Interviewer: What chemical problem does this site pose?

Designer: It's a mixed surface. Tyrosines sit among acidic side chains, with a positively charged arginine and some aliphatic strand residues close by. A binder has to pair charges, satisfy polar groups and cover greasy surface, all within one small footprint.

Interviewer: The target is an SMI1/KNR4 family protein from Micrococcaceae, and the binder is a 68-residue minibinder. Here are the two sequences.
Target: MDSVVATAIDVLNAVRMPLGPGLSTTELANVEHEFGIEFSPDHAQLLSLVTPMGPGWADWRGDPNGIHERLSWPLDGVLYDVEHNAFWPNIWGPRPNDMATALRVGRESMQSVPTLIPLYAHRYVLAAPASEESSVFSVYQTEVIYYGRNIAAYFAAEFLGQPDSKPPIQIDFWSDLAQGRWL
Starting binder: QSLEDILRRFLHRLMKIVQQFGMNDEEAWEAFLAMMEEEGLTEDDFRRFFPDFPDDPNGFLAFLRKYT

Here is the predicted structure of the unmutated complex.
């Protein structure tokens, strides 16, 4: 068991979080295939050992419609801000004059952005193959919050009130939004 | 842009500041009130859309984390 995953589970146990059985290898593979995602190694290992239960937790066994909605939320939020809040990062090149074209270019530009996989409440974990670490973000449209360098650090902050040190230096679309670099 | 969107974006921007400065409940509440006044929002605006909106600093960080 990876030390990040062991620490994450220790936090959940310390607060007596209800935990169901982990996903089997077959269940994990079926989830990844059904939703077109690839869990980061730490996220996959956590889910293989326990499934946290209760309000706010992504329910990989019982709520496929909810998972689809949560998976589409980050992209839908970016496109909402393209349409309603003038969001256009300079790395997308010149903004088209026509809204339908701007939305299409935004959607196309987002295809190369790492996927965010729902974890708890509005928190998301970067999908594989983005990085070795399972960085955690909260997203509401393009208002992005960096919540932890990995799942263990995030759980300690969320459930134990133990804020982490500064985030690791990571360069990706979501961390740049969290830091305001392209605004 | 709806009022609900304005409030949810506000809470996210506030949470970024709270995290940057390591604020406790009282400091976050004080920052909330200052930022709310600066942006022309009221506590009643938040009570309309967030039924568990707190009346005082106690538990304000938990409220922020719930909605951010």
């Amino acid at each position: 068991m990876d030390s990040v995953v062991a620490t994450a589970i220790d936090v959940l146990n310390a607060v007596r979080m209800p935990l169901g059985p982990g996903l089997s290898t077959t269940e994990l593979a079926n989830v990844e295939h059904e939703f077109g995602i690839e869990f980061s190694p730490d996220h996959a290992q956590l889910l293989s050992l326990v499934t946290p239960m209760g309000p706010g937790w992504a329910d990989w066994r019982g709520d496929p419609n909810g998972i689809h909605e949560r998976l589409s939320w980050p992209l839908d939020g970016v496109l909402y801000d393209v349409e309603h809040n003038a969001f256009w990062p300079n790395i997308w090149g010149p903004r088209p004059n026509d809204m339908a074209t701007a939305l299409r270019v935004g959607r196309e530009s987002m295809q190369s952005v790492p996927t965010l996989i729902p974890l708890y409440a509005h928190r998301y974990v970067l999908a594989a193959p983005a990085s070795e670490e399972s960085s955690v973000f909260s997203v509401y449209q393009t208002e992005v919050i960096y919540y932890g360098r990995n799942i263990a650090a995030y759980f300690a902050a969320e459930f134990l009130g133990q804020p982490d040190s500064k985030p690791p230096i990571q360069i990706d679309f979501w961390s740049d939004l969290a830091q305001g670099r392209w605004l | 842009q709806s009022l609900e969107d304005i409030l949810r974006r506000f809470l996210h921007r506030l949470m970024k500041i709270v995290q940057q400065f390591g604020m406790n409940d009282e400091e976050a509440w004080e920052a909330f009130l200052a930022m709310m006044e600066e942006e022309g929002l009221t506590e009643d605006d938040f009570r309309r859309f967030f039924p568990d909106f707190p009346d005082d600093p106690n538990g304000f960080l938990a409220f922020l984390r719930k909605y951010t």

Designer: Structures and outcomes alike are computed, not measured; the binding effects are plausible, but they remain predictions. In the starting model, the binder's first helix does most of the work. Its R9 pairs with target D81 and E143, its K16 also pairs with E143, and its M15 covers I145 and Y147. Near the other end of the chain, R65 and T68 add hydrogen bonds. This design is our first reference.

Interviewer: Trial 1 is Q to W at position 1, in the loop before the first helix. Is binding better after that, or not?

Designer: Not. It's predicted to be worse. Q1 only grazes target Y80 and N85, and with W1 the model no longer settles on a clear placement, so there are no new contacts to explain the loss. The reference stays.

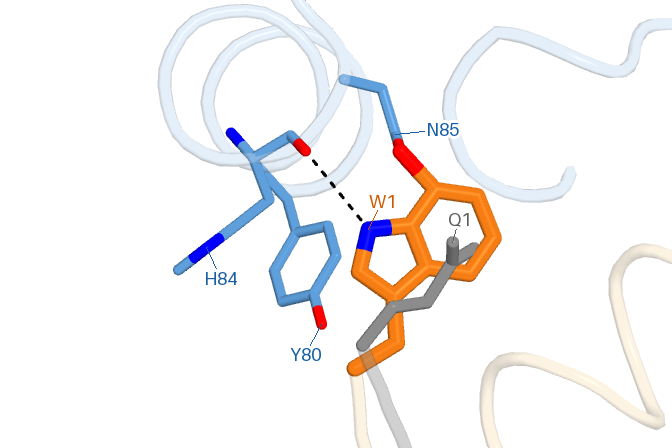
Q1W on the binder, old side chain gray and new one orange, near target residues Y80, H84 and N85 in blue. Dashes in these pictures mark polar contacts in a single prediction; the text follows the consensus of the predictions, so the two can differ.

Interviewer: Trial 2 pairs R to W at position 8 with R to D at position 9, both on helix 1. Would I regret ordering it, binding-wise?

Designer: Very probably; predicted binding gets much worse. R8 lies against target Y140, while R9 pairs with D81 and E143 and hydrogen-bonds to Q141. D9 puts a negative charge where the target is already negative, which likely hurts. The model finds no dependable placement, and W8's share can't be separated. The reference stays.

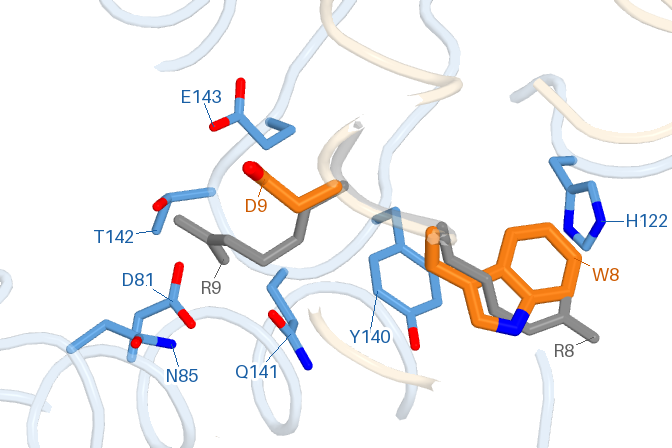
R8W and R9D, with the variant laid onto the earlier design's pose, near target residues D81, H122, Y140, Q141 and E143.

Interviewer: Trial 3 is Q to D at position 1 with Q to P at position 19, late in helix 1. Does it bring stronger binding than the reference?

Designer: No, binding is predicted to weaken greatly. Both glutamines make only loose contact: Q1 with target Y80 and N85, Q19 with I145, Y146 and Y147. Proline tends to disrupt a helix, so P19 is a reasonable suspect, but the trial doesn't isolate it. Again the placement is unreliable, and the reference stays.

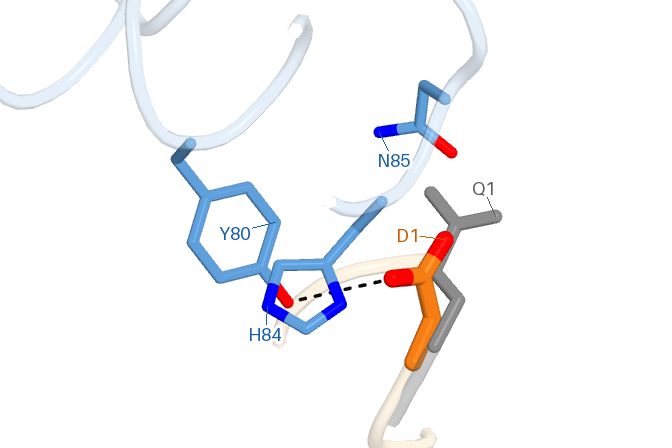
Q1D on the binder, near target residues Y80, H84 and N85.

Interviewer: Trial 4 is R to I at position 9, alone. How's binding affected?

Designer: Negatively, by prediction. The contacts at stake are the charge pairs with target D81 and E143 and the hydrogen bond to Q141. Isoleucine has neither charge nor polar group to replace them, which probably explains the loss. The model gives I9 no clear placement, and the reference stays.

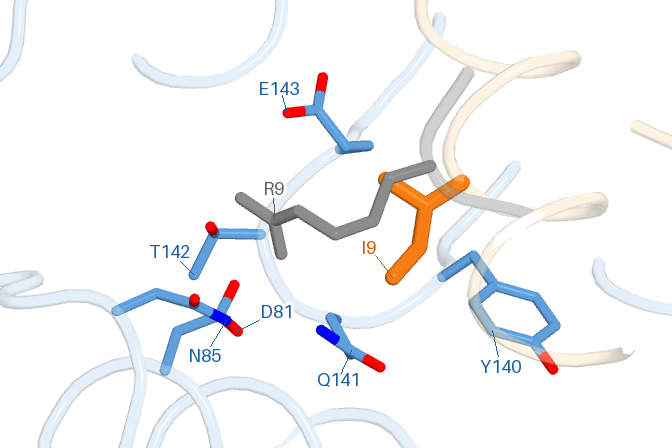
R9I on the binder, near target residues D81, Y140, Q141 and E143.

Interviewer: Trial 5 is R to K at that same position 9. Is binding better after it, or not?

Designer: Not better; it's predicted to be about unchanged. K9 keeps the charge pairs with target D81 and E143, the hydrogen bond to Q141 and the contact with Y140. The likely reason is that lysine is also long and positively charged. The reference stays, with R9.

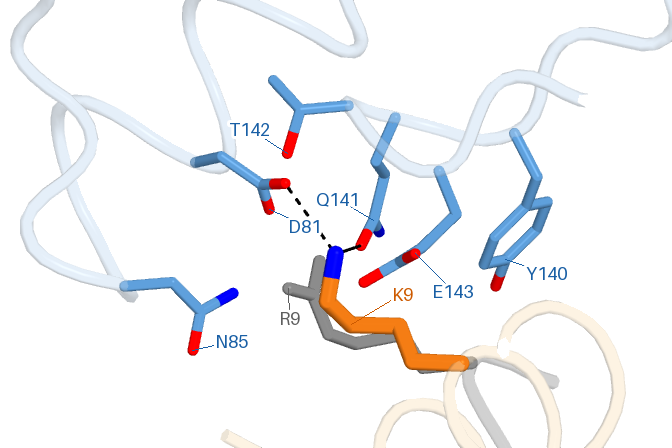
R9K on the binder, near target residues D81, Y140, Q141 and E143.

Interviewer: Trial 6 combines R to Y at position 8 with R to K at position 9. Is that one I'd regret ordering?

Designer: No, it's predicted to improve binding. Y8 now lies against target H122 as well as Y140, an aromatic side chain among aromatic neighbors. K9 keeps its pairing with D81 and touches E143 without a charge pair. Q1 gains hydrogen bonds to N85 and Q141 and contact with Y80. Since R9K alone changed little, Y8 probably matters here, though the pair may act together. Y8 and K9 enter the reference.

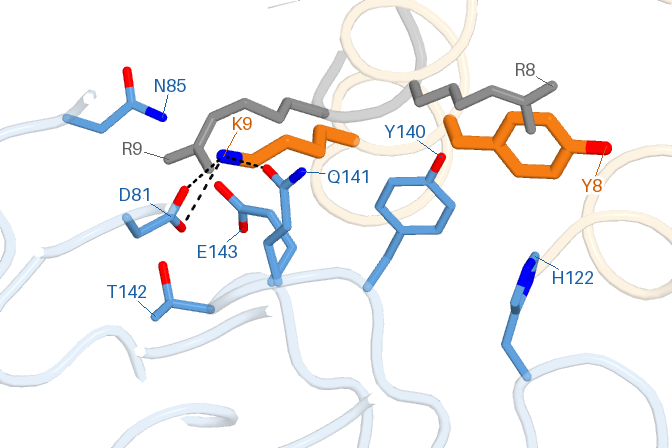
R8Y and R9K on the binder, near target residues D81, H122, Y140, Q141 and E143.

Interviewer: Trial 7 has three loop mutations: M to L at position 23, D to S at position 56 and N to D at position 58. Does binding come out stronger than the reference's?

Designer: Yes, stronger binding is predicted. Yet none of the three positions steadily touches the target, before or after, so the contacts don't explain the gain, and no single mutation can be credited. All three are carried forward.

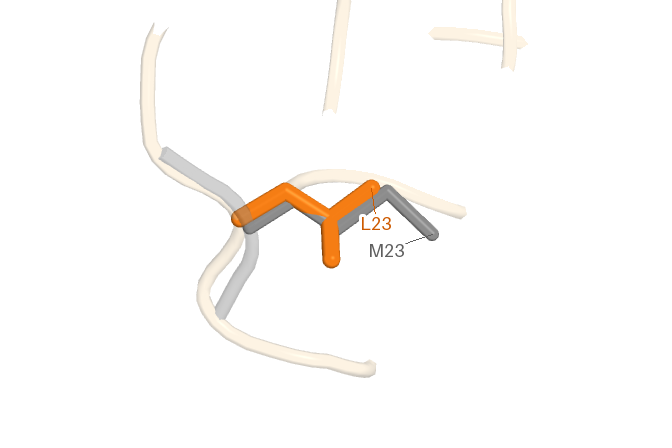
M23L on the binder, with no target residue close enough to be drawn.

Interviewer: Trial 8 is Q to M at position 1. How's binding affected?

Designer: Negatively, and by a large margin in the prediction. M1 still covers target Y80 but loses Q1's hydrogen bonds to N85 and Q141, which methionine's nonpolar side chain is poorly suited to replace. The binder's R13 also loses its charge pair with E143. The reference keeps Q1.

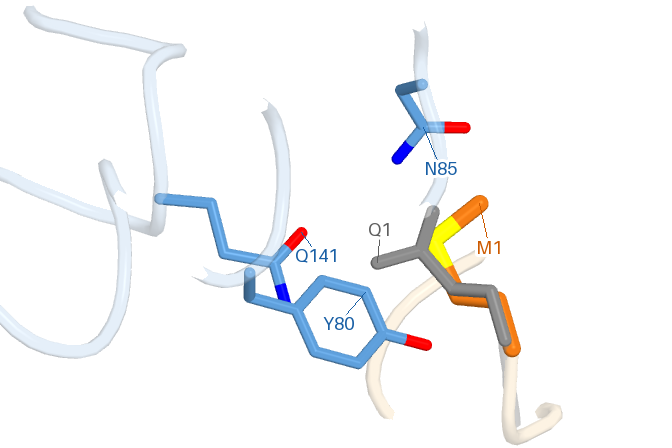
Q1M on the binder, near target residues Y80, N85 and Q141.

Interviewer: Trial 9 is D to S at position 5, R to E at position 13 and L to Q at position 64, the last on helix 4. Is binding better, or not?

Designer: Not. It's predicted to be far worse. S5 keeps hydrogen bonds to target Y140 and Q141. R13 was paired with E143, whereas E13 sets a like charge beside it, a plausible cause of trouble. L64 was marginal, and Q64 has no steady contact. R65 also loses its contacts with A157 and E158. The three effects can't be separated, and the reference stays.

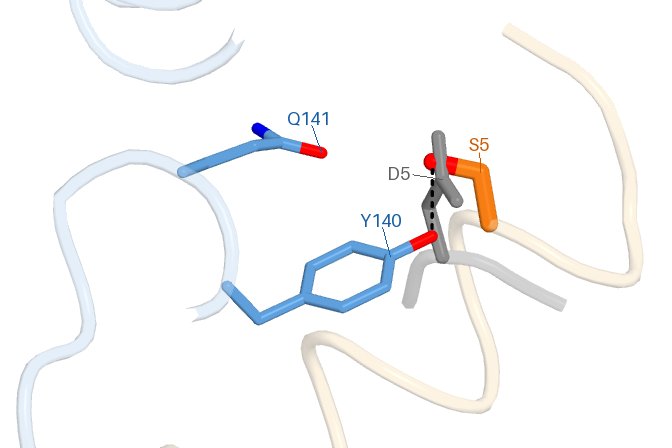
D5S on the binder, near target residues Y140 and Q141.

Interviewer: Trial 10 is H to F at position 12, mid-helix 1. Would I regret that one?

Designer: No, predicted binding improves. H12 touches target S138, Y140, E143 and I145, with a hydrogen bond to S138. F12 gives up that bond but adds contact with H122 and V139. Its larger nonpolar ring probably suits this mostly greasy, aromatic pocket better. The gain comes despite R13 losing its charge pair with E143. F12 joins the reference.

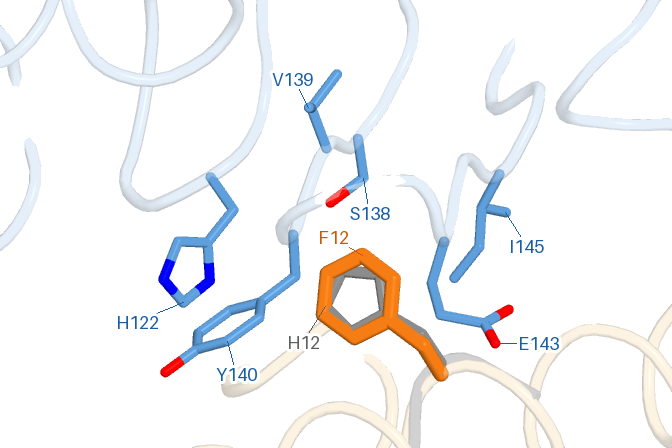
H12F on the binder, near target residues H122, S138, V139, Y140, E143 and I145.

Interviewer: Trial 11 is K to Y at position 16, R to K at position 65 and T to N at position 68. Does it bind more strongly than the reference?

Designer: No, binding is predicted to weaken greatly. Y16 covers target I145 and Y147 but can't keep K16's charge pair with E143. K65 loses R65's contacts with R123, A157 and E158. N68 trades T68's bonds to S138 and Y147 for backbone bonds to H122 and R123. The whole binder shifts, so blame can't be assigned to one mutation. The reference stays.

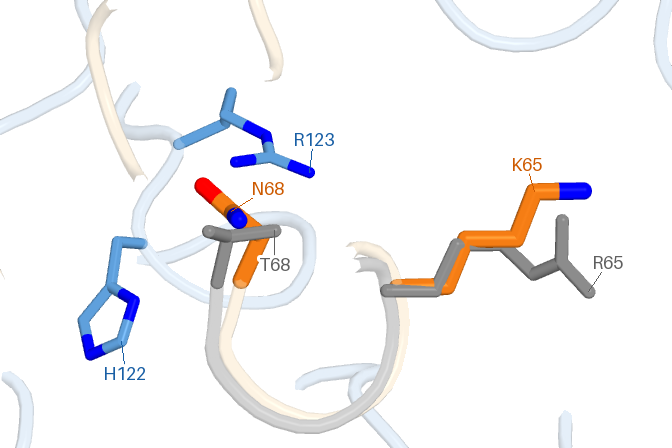
R65K and T68N, with the old binder laid onto the new pose, near target residues H122 and R123.

Interviewer: Trial 12 is D to E at position 5, R to Y at position 13 and R to K at position 65. What happens to binding?

Designer: It suffers badly, according to the prediction. The longer E5 leaves target Y140 for Y80 and N85, and ends up near the like charge of D81. Y13 has no steady contact, where R13 touched E143. K65 keeps only the backbone bond to R123. Any of these losses could contribute, and the reference stays.

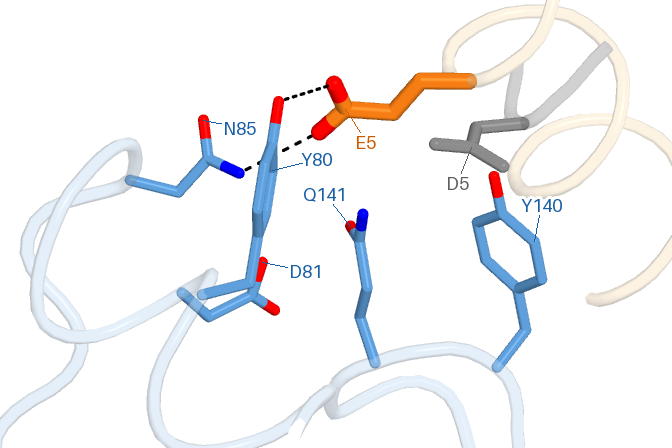
D5E on the binder, near target residues Y80, D81, N85, Y140 and Q141.

Interviewer: Trial 13 is Y to K at position 8, F to L at position 12 and R to F at position 65. Is binding better, or not?

Designer: Not. It's predicted to be far worse. K8 and L12 both lose contact with target H122, and L12 also leaves S138 and V139. F65 gains contact with Y147 but loses R65's side-chain bond to the backbone of A157. Losing two aromatic rings near H122 is a likely factor, though the mutations came together. The reference stays.

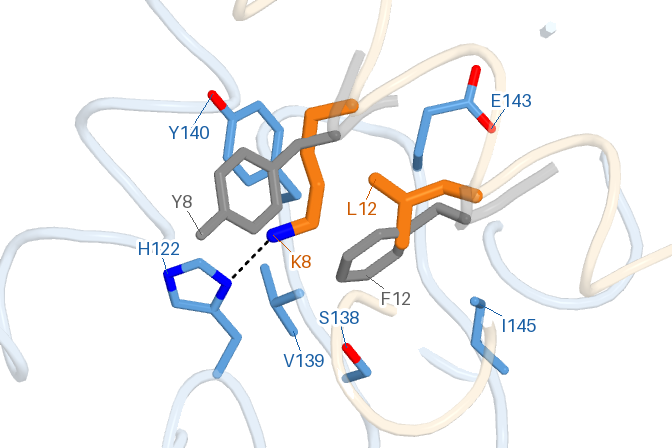
Y8K and F12L on the binder, near target residues H122, S138, V139, Y140, E143 and I145.

Interviewer: Trial 14 is K to R at position 16 with R to H at position 65. One to regret?

Designer: Not really; predicted binding is about unchanged. R16 keeps the charge pair with target E143, though it swaps contact with I145 for A178. H65 loses the bond to A157 but gains one to E158. Retaining positive charge at position 16 probably helps. With no gain, the reference stays.

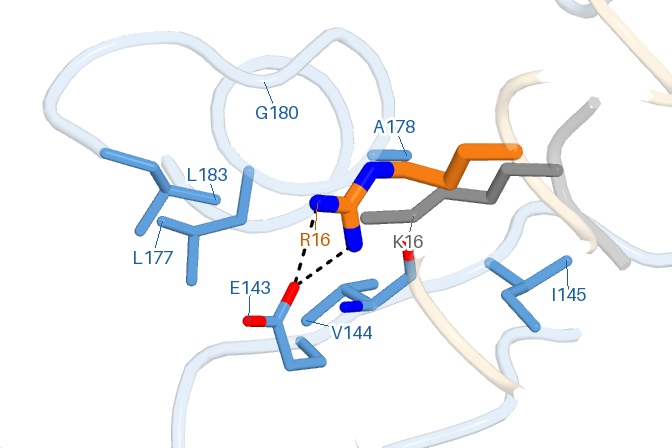
K16R on the binder, near target residues E143, V144, I145, L177 and A178.

Interviewer: Trial 15 is K to R at position 9, L to W at position 64 and R to V at position 65. Does it beat the reference?

Designer: No, binding is predicted to be far weaker. R9 pairs with both target D81 and E143, so that position looks sound. W64 has no steady contact, V65 can't make R65's side-chain bond to A157, and M15 loses I145. The losses at 65 and 15 may matter, but the trial doesn't separate them.

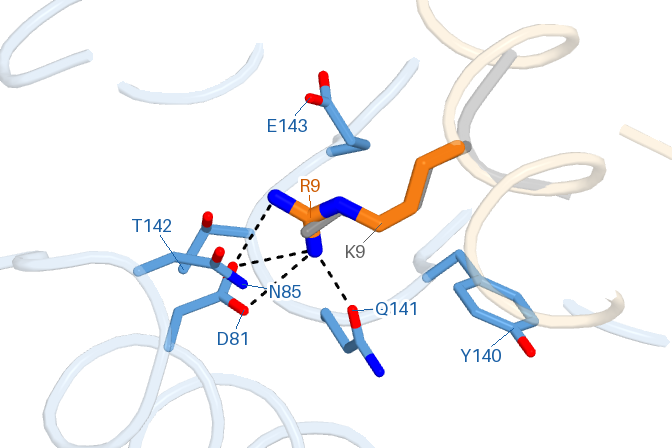
K9R on the binder, near target residues D81, Y140, Q141 and E143.

Interviewer: So which design stands at the end?

Designer: The reference after trial 10, carrying Y8, K9, F12, L23, S56 and D58. It's predicted to bind far better than the start.
Final binder: QSLEDILYKFLFRLMKIVQQFGLNDEEAWEAFLAMMEEEGLTEDDFRRFFPDFPDSPDGFLAFLRKYT

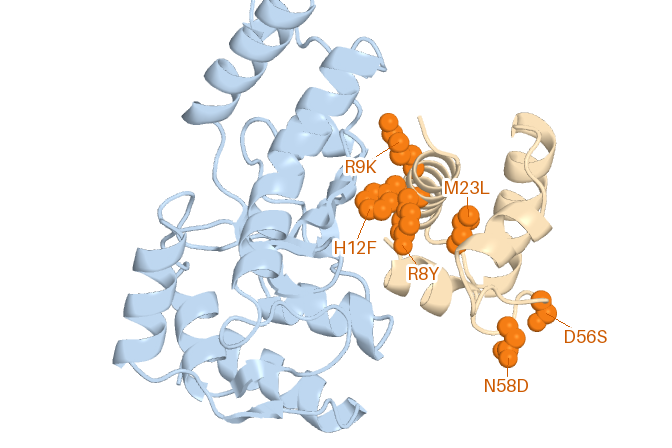
The whole final complex, target pale blue and binder pale orange, with the side chains that differ from the start as orange spheres.

Interviewer: What does this target want from a binder?

Designer: The predictions favor a first helix that mixes positive charge with aromatic surface. Position 9 wants a long, positive side chain facing target D81 and E143; lysine and arginine look interchangeable there, and isoleucine fails. Position 16 also seems to want positive charge for E143. Position 12 favors phenylalanine over histidine, against Y140, I145 and their neighbors. Tyrosine at 8 looks helpful beside H122 and Y140, though it arrived with K9.

At position 1, keep the polar glutamine: tryptophan and methionine each lose on their own. D5, R13, R65 and T68 are best left alone, more tentatively, because their replacements were only tried in combinations. R65 may have some leeway, since histidine there, alongside R16, costs nothing. Avoid adding negative charge near D81 and E143, and be wary of trading polar contacts for grease. The helpful loop mutations at 23, 56 and 58 are a reminder that contacts don't explain everything.